The starting design was a 65-residue helical minibinder aimed at elongation factor P from Desulfitobacterium hafniense. It sat with its first and third helices against a patch of target strands and loops. Every structure and outcome described here was computed, with designs judged at the predicted interface, and none was measured.

Target: MISSNEFKTGLTIEVDNDVYTIIEFQHVKPGKGAAFVRTKLKNVKTGGITERKFNAGEKVPKAHVERREMQYLYKDGDHFVAMDNETYEQTSLTEAQIGDGVKYLKENMNLGILFFNGTVIGVDLPNTVILEVAHTEPGVRGDTATGGSKPATLETGAVVQVPFFVNEGEKLIIDTRTGNYVQRA

Starting binder: MRRMTNRQIAALQIRGLLGALRQGDVEEAAFHVREFRRFASRRQKRNVRRILRRFRAPRLARYLR

Here is the predicted structure of the unmutated complex.
Amino acid sequence: MISSNEFKTGLTIEVDNDVYTIIEFQHVKPGKGAAFVRTKLKNVKTGGITERKFNAGEKVPKAHVERREMQYLYKDGDHFVAMDNETYEQTSLTEAQIGDGVKYLKENMNLGILFFNGTVIGVDLPNTVILEVAHTEPGVRGDTATGGSKPATLETGAVVQVPFFVNEGEKLIIDTRTGNYVQRA
Amino acid sequence: MRRMTNRQIAALQIRGLLGALRQGDVEEAAFHVREFRRFASRRQKRNVRRILRRFRAPRLARYLR
Repeated sequence: MISSNEFKTGLTIEVDNDVYTIIEFQHVKPGKGAAFVRTKLKNVKTGGITERKFNAGEKVPKAHVERREMQYLYKDGDHFVAMDNETYEQTSLTEAQIGDGVKYLKENMNLGILFFNGTVIGVDLPNTVILEVAHTEPGVRGDTATGGSKPATLETGAVVQVPFFVNEGEKLIIDTRTGNYVQRA
Repeated sequence: MRRMTNRQIAALQIRGLLGALRQGDVEEAAFHVREFRRFASRRQKRNVRRILRRFRAPRLARYLR
């Protein structure tokens, strides 16, 4: 339990069975009425931001979120199996838990897994990943001068837009948050 | 954890296998498949057969029996 008087940016708290990160707070003493803390909360699972008032000195449960580093091993049916780097215990992740980043999963890729009360509440991929181009059409003559792009299918099956100079077999740095081509590796 | 279960040991060998396959090191990959087999469940063996086909190394499946 922590008091709203002890709030600071980056703390995680439990509100209505959800885990939130405090991203902003302000102590308010109105001319009339009780003092309160106006707080912006980011839901750890959804990323949604909400504003909430807590009475001054109000006690709230501190959320103990554990981050474990794991390596992605393989897909087993519709689940994705990862191994804890320290204990070697295996964890099965759903596509919903991983989110849109599932299309950039590469075997042995490091994953940060967020746990709350033994339950996975988030999966962090590295900000970038190096992926090989499995297929793309050759560039058209002169296209490098125009700055155009073409689709490339990566080794994971993901399709990204790349400059015309990119060829099959090249390794690319991909931003896992946006799915954008960054540069050749 | 000093004492590992068979399942944990098998998972470590899968990690080593994946590294060897990406490097094209067939002898190292074969070592990891043989070690994996000693500890793996039937389900893990099926998944590794898929991995070997995905990496175009299906002949290594002979060590899984």

Helix 1 lay across the target's Leu73, Met83 and Tyr88, while helix 3 met its Tyr74, Asp76 and Glu107. Each trial altered the template, meaning the best design so far.

## Trial 1: R7E/R43E

The binder's Arg7 lay against target Gln90, with a backbone hydrogen bond, and its Arg43 formed a salt bridge with target Asp76. Under R7E/R43E, predicted binding was far worse. No reliable pose emerged. Glu43 probably repelled Asp76, although either charge reversal could have contributed.

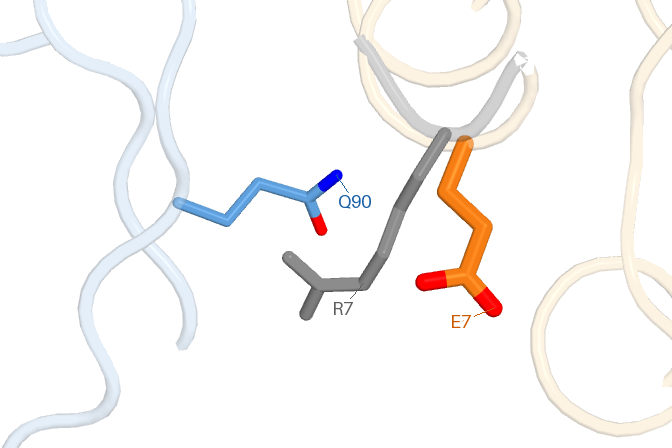
R7E near target Gln90, overlaid on the template's pose, with the old side chain gray, the new one orange and target residues blue. Each close-up shows one of several predicted models, with close polar atoms joined by dashes; only those that persist from model to model count as bonds in the text.

## Trial 2: R15K

The binder's Arg15 touched target Gln71 and Met83 and made hydrogen bonds with Gln71 and Asn108. The binder bearing R15K was predicted to stick less well than the template. Its placement was uncertain. Lysine kept the charge, so charge alone apparently did not determine what fitted here.

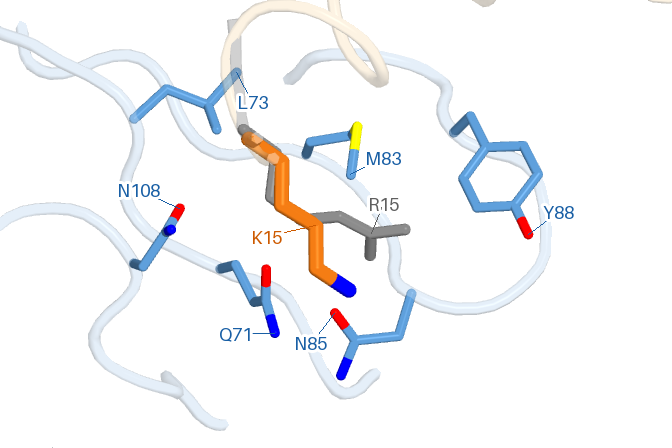
R15K among target Gln71, Met83 and Asn108.

## Trial 3: L18A

Leu18 of the binder nestled against target Leu73, Glu107 and Asn108. In this model, L18A left the binder much worse at binding. The complex could not be modelled with confidence. Alanine was probably too small to fill the space beside Leu73.

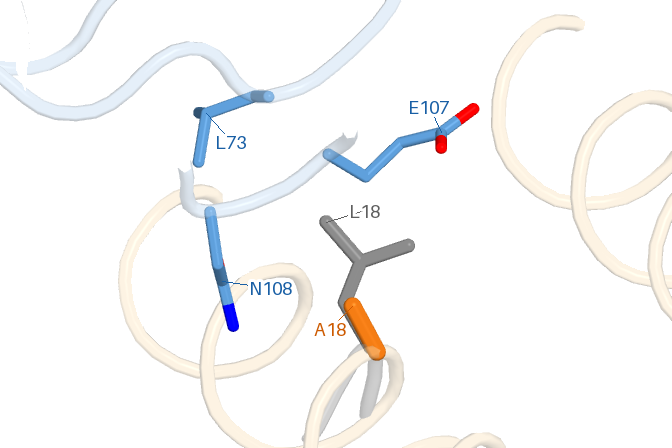
L18A near target Leu73, Glu107 and Asn108, overlaid on the template's pose.

## Trial 4: M4L/I51L

The binder's Met4, in a loop, rested on target Tyr88, and its Ile51 on Tyr74. Against the template, M4L/I51L was predicted to give a better binder, and it became the new template. Leu4 stayed on Tyr88, while Leu51 met Glu107 instead. Binder Leu12 also gained contact with Met83, and Arg7 loosened against Gln90. The hydrophobic surfaces may have fitted better, but neither replacement was tested alone.

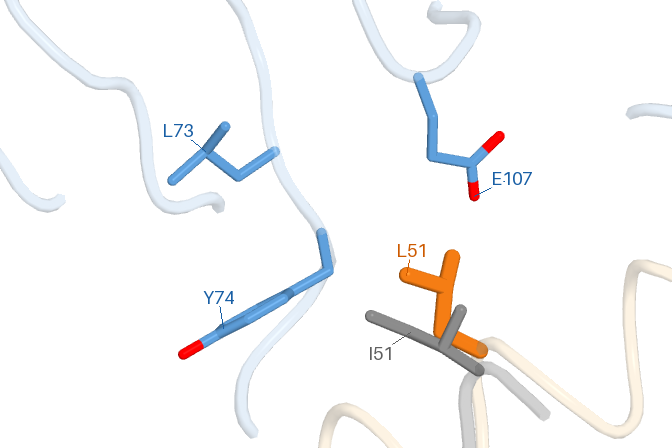
I51L near target Leu73, Tyr74 and Glu107.

## Trial 5: Q8H/R15T

The binder's Gln8 hydrogen-bonded to the backbone of target Thr87 and touched Tyr88 and Glu89, while Arg15 still engaged Gln71 and Met83. Under Q8H/R15T, modelled binding was far worse. There was no dependable pose. Histidine may have missed glutamine's hydrogen bond, and beta-branched threonine suits helices poorly, so either could have been responsible.

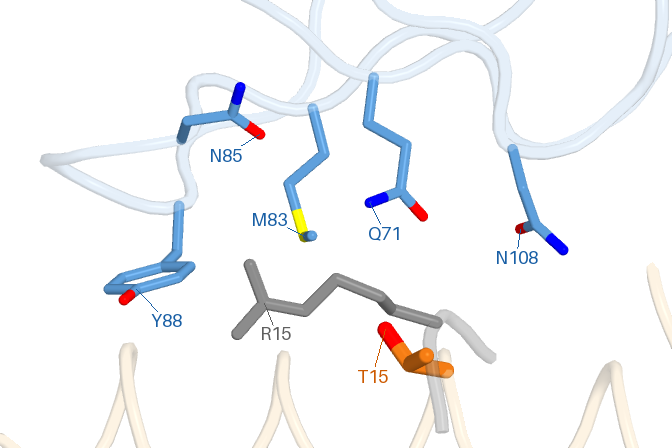
R15T near target Gln71, Met83 and Asn108.

## Trial 6: F55Y

Phe55, in the binder's third helix, leaned on target Glu107. The binder bearing F55Y was expected to stick better than the template, and took its place. Tyr55 kept that contact and added a hydrogen bond to Glu107. The likely benefit was the hydroxyl, which offered the acidic residue a polar partner without sacrificing the ring.

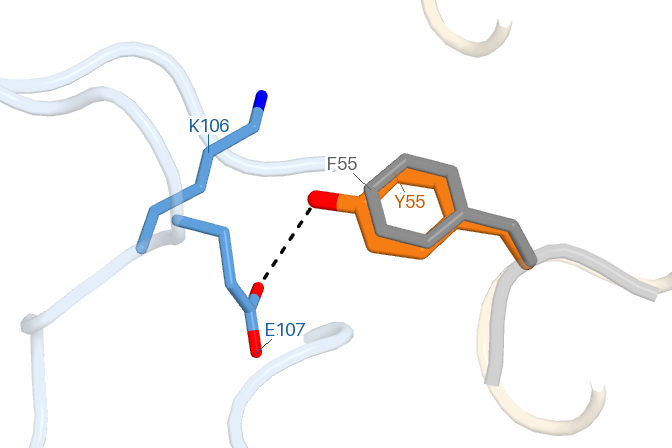
F55Y beside target Lys106 and Glu107.

## Trial 7: Q8E/R43L

The binder's Gln8 still bonded to target Thr87 beside Tyr88 and Glu89, and its Arg43 paired with Asp76. In this model, Q8E/R43L made the binder far worse at binding. No convincing pose was found. Glutamate lacks glutamine's hydrogen-bond donor and may have repelled Glu89, while leucine could not form a salt bridge. Their effects could not be separated.

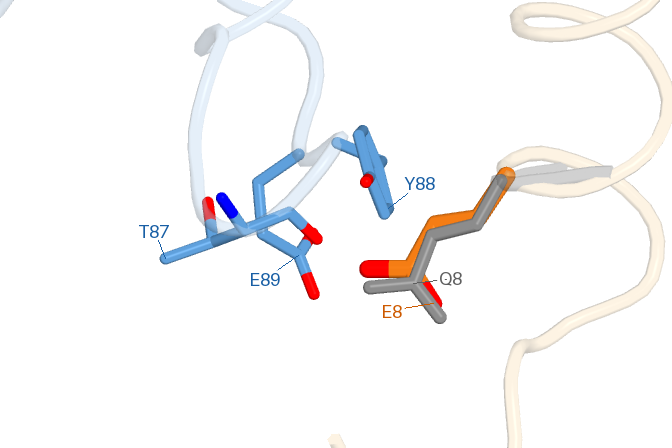
Q8E near target Thr87, Tyr88 and Glu89, overlaid on the template's pose.

## Trial 8: I14L

The binder's Ile14 sat against target Leu73 and Tyr74. Against the template, I14L was predicted to give a much poorer binder. Leu14 touched the same residues, so the contacts did not explain the loss. The site may have been sensitive to where the side chain branched.

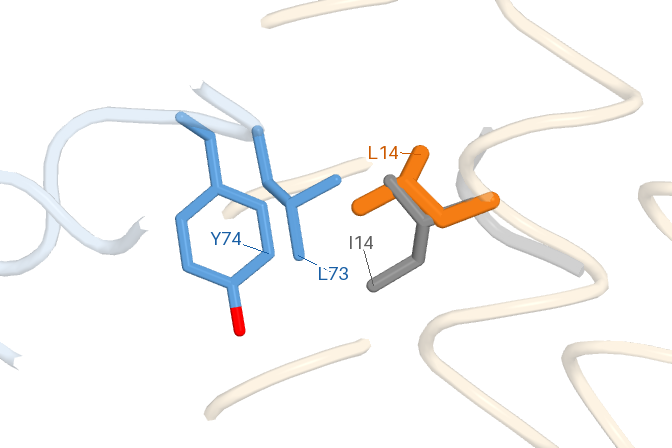
I14L against target Leu73 and Tyr74.

## Trial 9: L12V/N47E

The binder's Leu12 covered target Met83 and Tyr88, while its Asn47 touched Tyr74 and hydrogen-bonded to Asp76. Under L12V/N47E, computed binding was far worse. The pose became unreliable. Glu47 would have brought negative charge close to Asp76, and the shorter valine may also have left a gap.

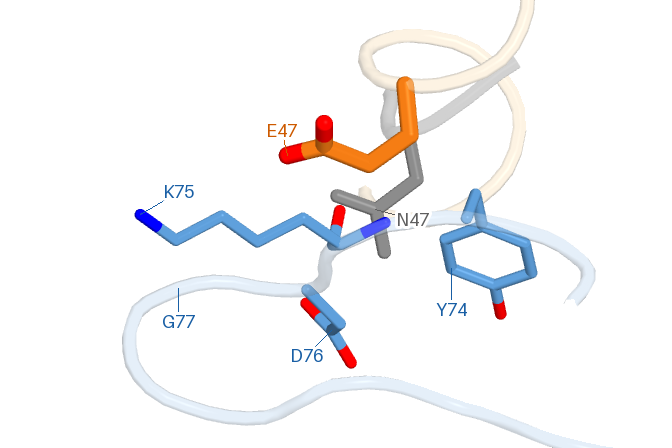
N47E near target Tyr74, Lys75 and Asp76.

## Trial 10: A11G/L12I

Ala11 of the binder contacted target Met83 and Gln90, and Leu12 lay on Met83 and Tyr88. The binder bearing A11G/L12I was predicted to stick better, and became the template. Gly11 only grazed the target, Ile12 kept both of leucine's partners, and binder Arg7 gained a hydrogen bond to Gln90. Losing a methyl group may have let the helix settle differently, though the credit belonged to the pair.

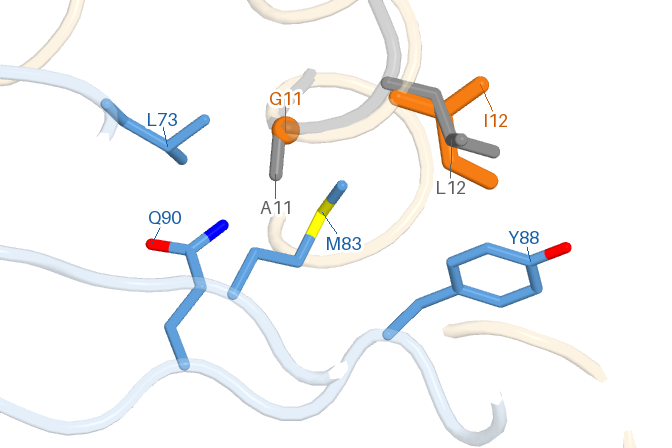
A11G/L12I near target Leu73, Met83, Tyr88 and Gln90.

## Trial 11: R22Q

The binder's Arg22 had begun with salt bridges to target Glu107 and Glu155, but now only brushed Asn108. In this model, R22Q left the binder no better or worse at binding, and the template was kept. Gln22 hydrogen-bonded to the backbone of Glu107, while binder Leu51 and Arg54 added contact with Tyr74 and Glu107, respectively. Extra contacts at this edge apparently counted for little.

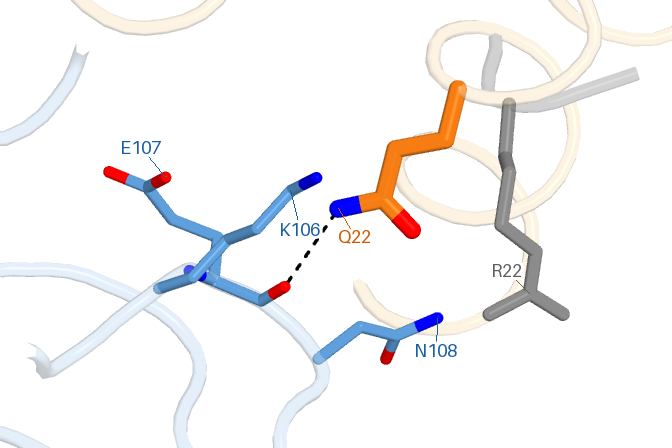
R22Q near target Lys106, Glu107 and Asn108.

## Trial 12: Q44R/N47A

The binder's Gln44 skimmed target Tyr74 and Gln90, while Asn47 touched Tyr74 and bonded to Asp76. Against the template, Q44R/N47A was predicted to give a poorer binder. Arg44 hardly reached Tyr74, and Ala47 kept Tyr74 but lost Asp76. The missing hydrogen bond was a plausible cause, though Arg44 may have contributed.

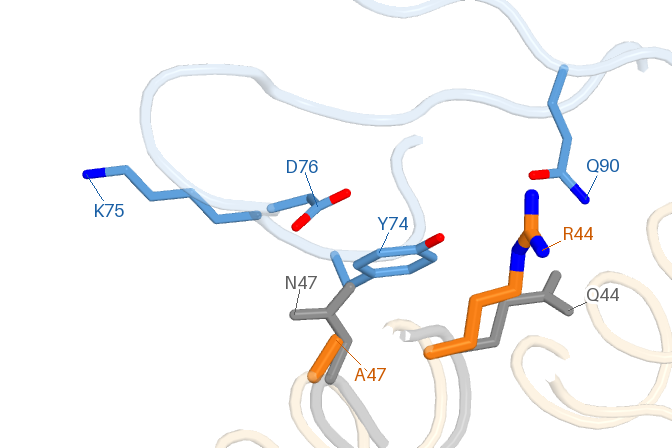
Q44R/N47A near target Tyr74, Asp76 and Gln90.

## Trial 13: R7K

The binder's Arg7 rested on target Gln90, with both backbone and side-chain hydrogen bonding. Under R7K, predicted binding was essentially unaffected, and the template stayed. Lys7 preserved the packing and the backbone bond, suggesting that arginine's additional bond was dispensable.

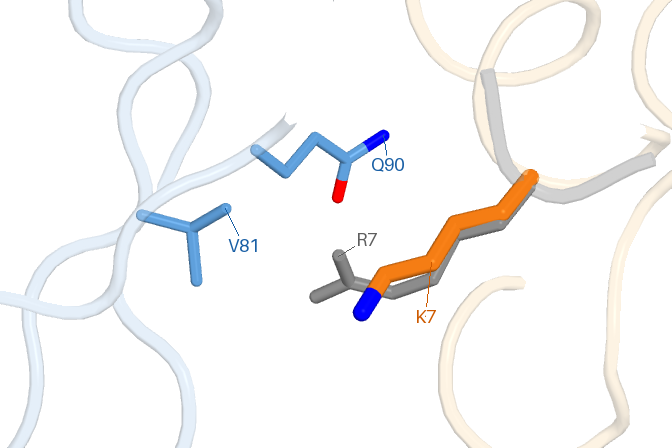
R7K beside target Val81 and Gln90.

## Trial 14: R54H

Arg54 of the binder formed a salt bridge with target Glu107. The binder bearing R54H was expected to stick less well than the template. His54 made only glancing contact with Glu107 and Glu155. Being shorter and mostly uncharged, histidine probably could not replace the ion pair.

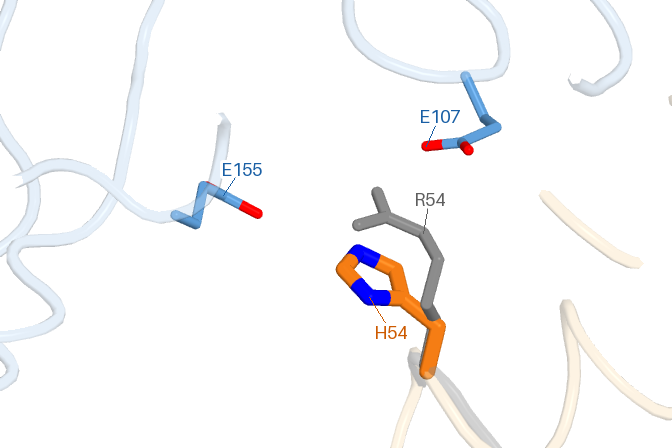
R54H near target Glu107 and Glu155.

## Trial 15: R15A/G19Q

The binder's Arg15 now lay against target Gln71 and Met83 without hydrogen bonds, and Gly19 brushed Asn108. In this model, R15A/G19Q left binding about the same, so the template was retained. Both new residues touched the target only lightly, and binder Gln8 lost a hydrogen bond to Glu89. Arg15 may have mattered less in this template than when lysine was tried, or Gln19 may have compensated by steadying the helix.

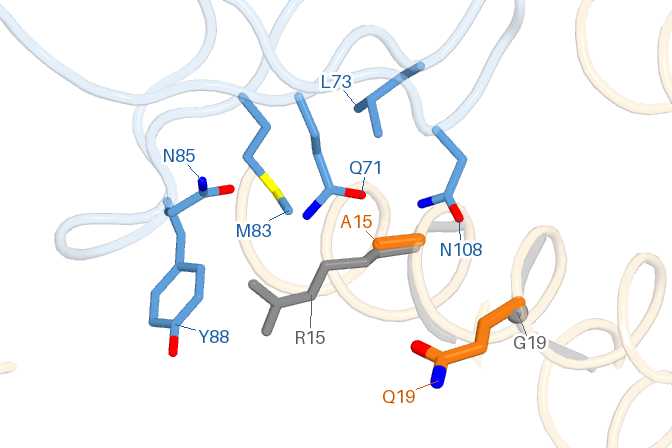
R15A/G19Q near target Gln71, Met83 and Asn108.

## Trial 16: V48S

Val48, in the binder's third helix, had only marginal contact with target Tyr74. Against the template, V48S was predicted to give a far poorer binder. Ser48 made no lasting target contact, but so small a change hardly explained the result. Valine may have supported the binder's own hydrophobic core.

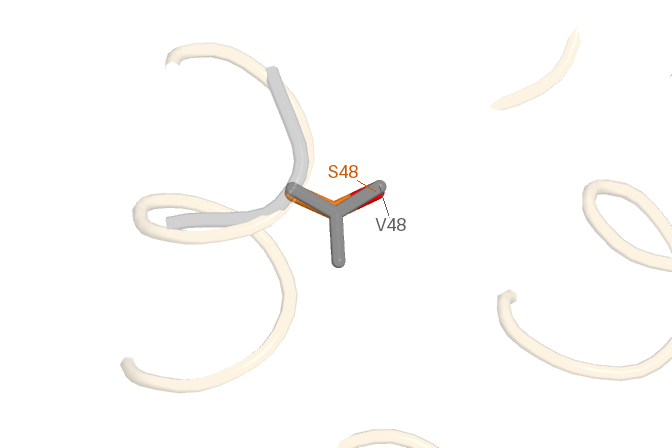
V48S, with the old binder overlaid on the new pose and no target residue close enough to be drawn.

## The final design

The best design came from trial 10 and carried M4L/A11G/L12I/I51L/F55Y. It was predicted to bind far better than the start, with a confidently modelled interface that also included a salt bridge from binder Arg56 to target Glu132.

Final binder: MRRLTNRQIAGIQIRGLLGALRQGDVEEAAFHVREFRRFASRRQKRNVRRLLRRYRAPRLARYLR

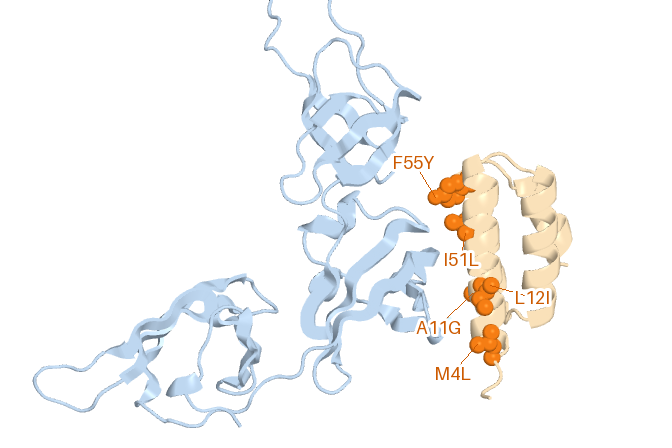
The final complex, with the target pale blue, the binder pale orange and side chains that differ from the start as orange spheres.

The predictions favored well-fitted hydrophobic side chains over the target's Leu73, Tyr74, Met83 and Tyr88. Binder Ile14 and Leu18 had the clearest support, with Val48 apparently helping indirectly. Leu4 with Leu51, and Gly11 with Ile12, were favored as pairs.

Around this patch, the predictions favored partners for the target's acidic residues: binder Arg54 and Tyr55 for Glu107 and, on evidence from paired replacements, Arg43 and Asn47 for Asp76 and Gln8 for Glu89 and the Thr87 backbone. Position 7 accepted lysine and position 22 glutamine, while position 15 gave mixed results. The changes to avoid were shrinking Leu18, reshaping Ile14, making position 48 polar, giving up the Arg54 salt bridge and, probably, placing negative charge near the target's Asp76 or Glu89.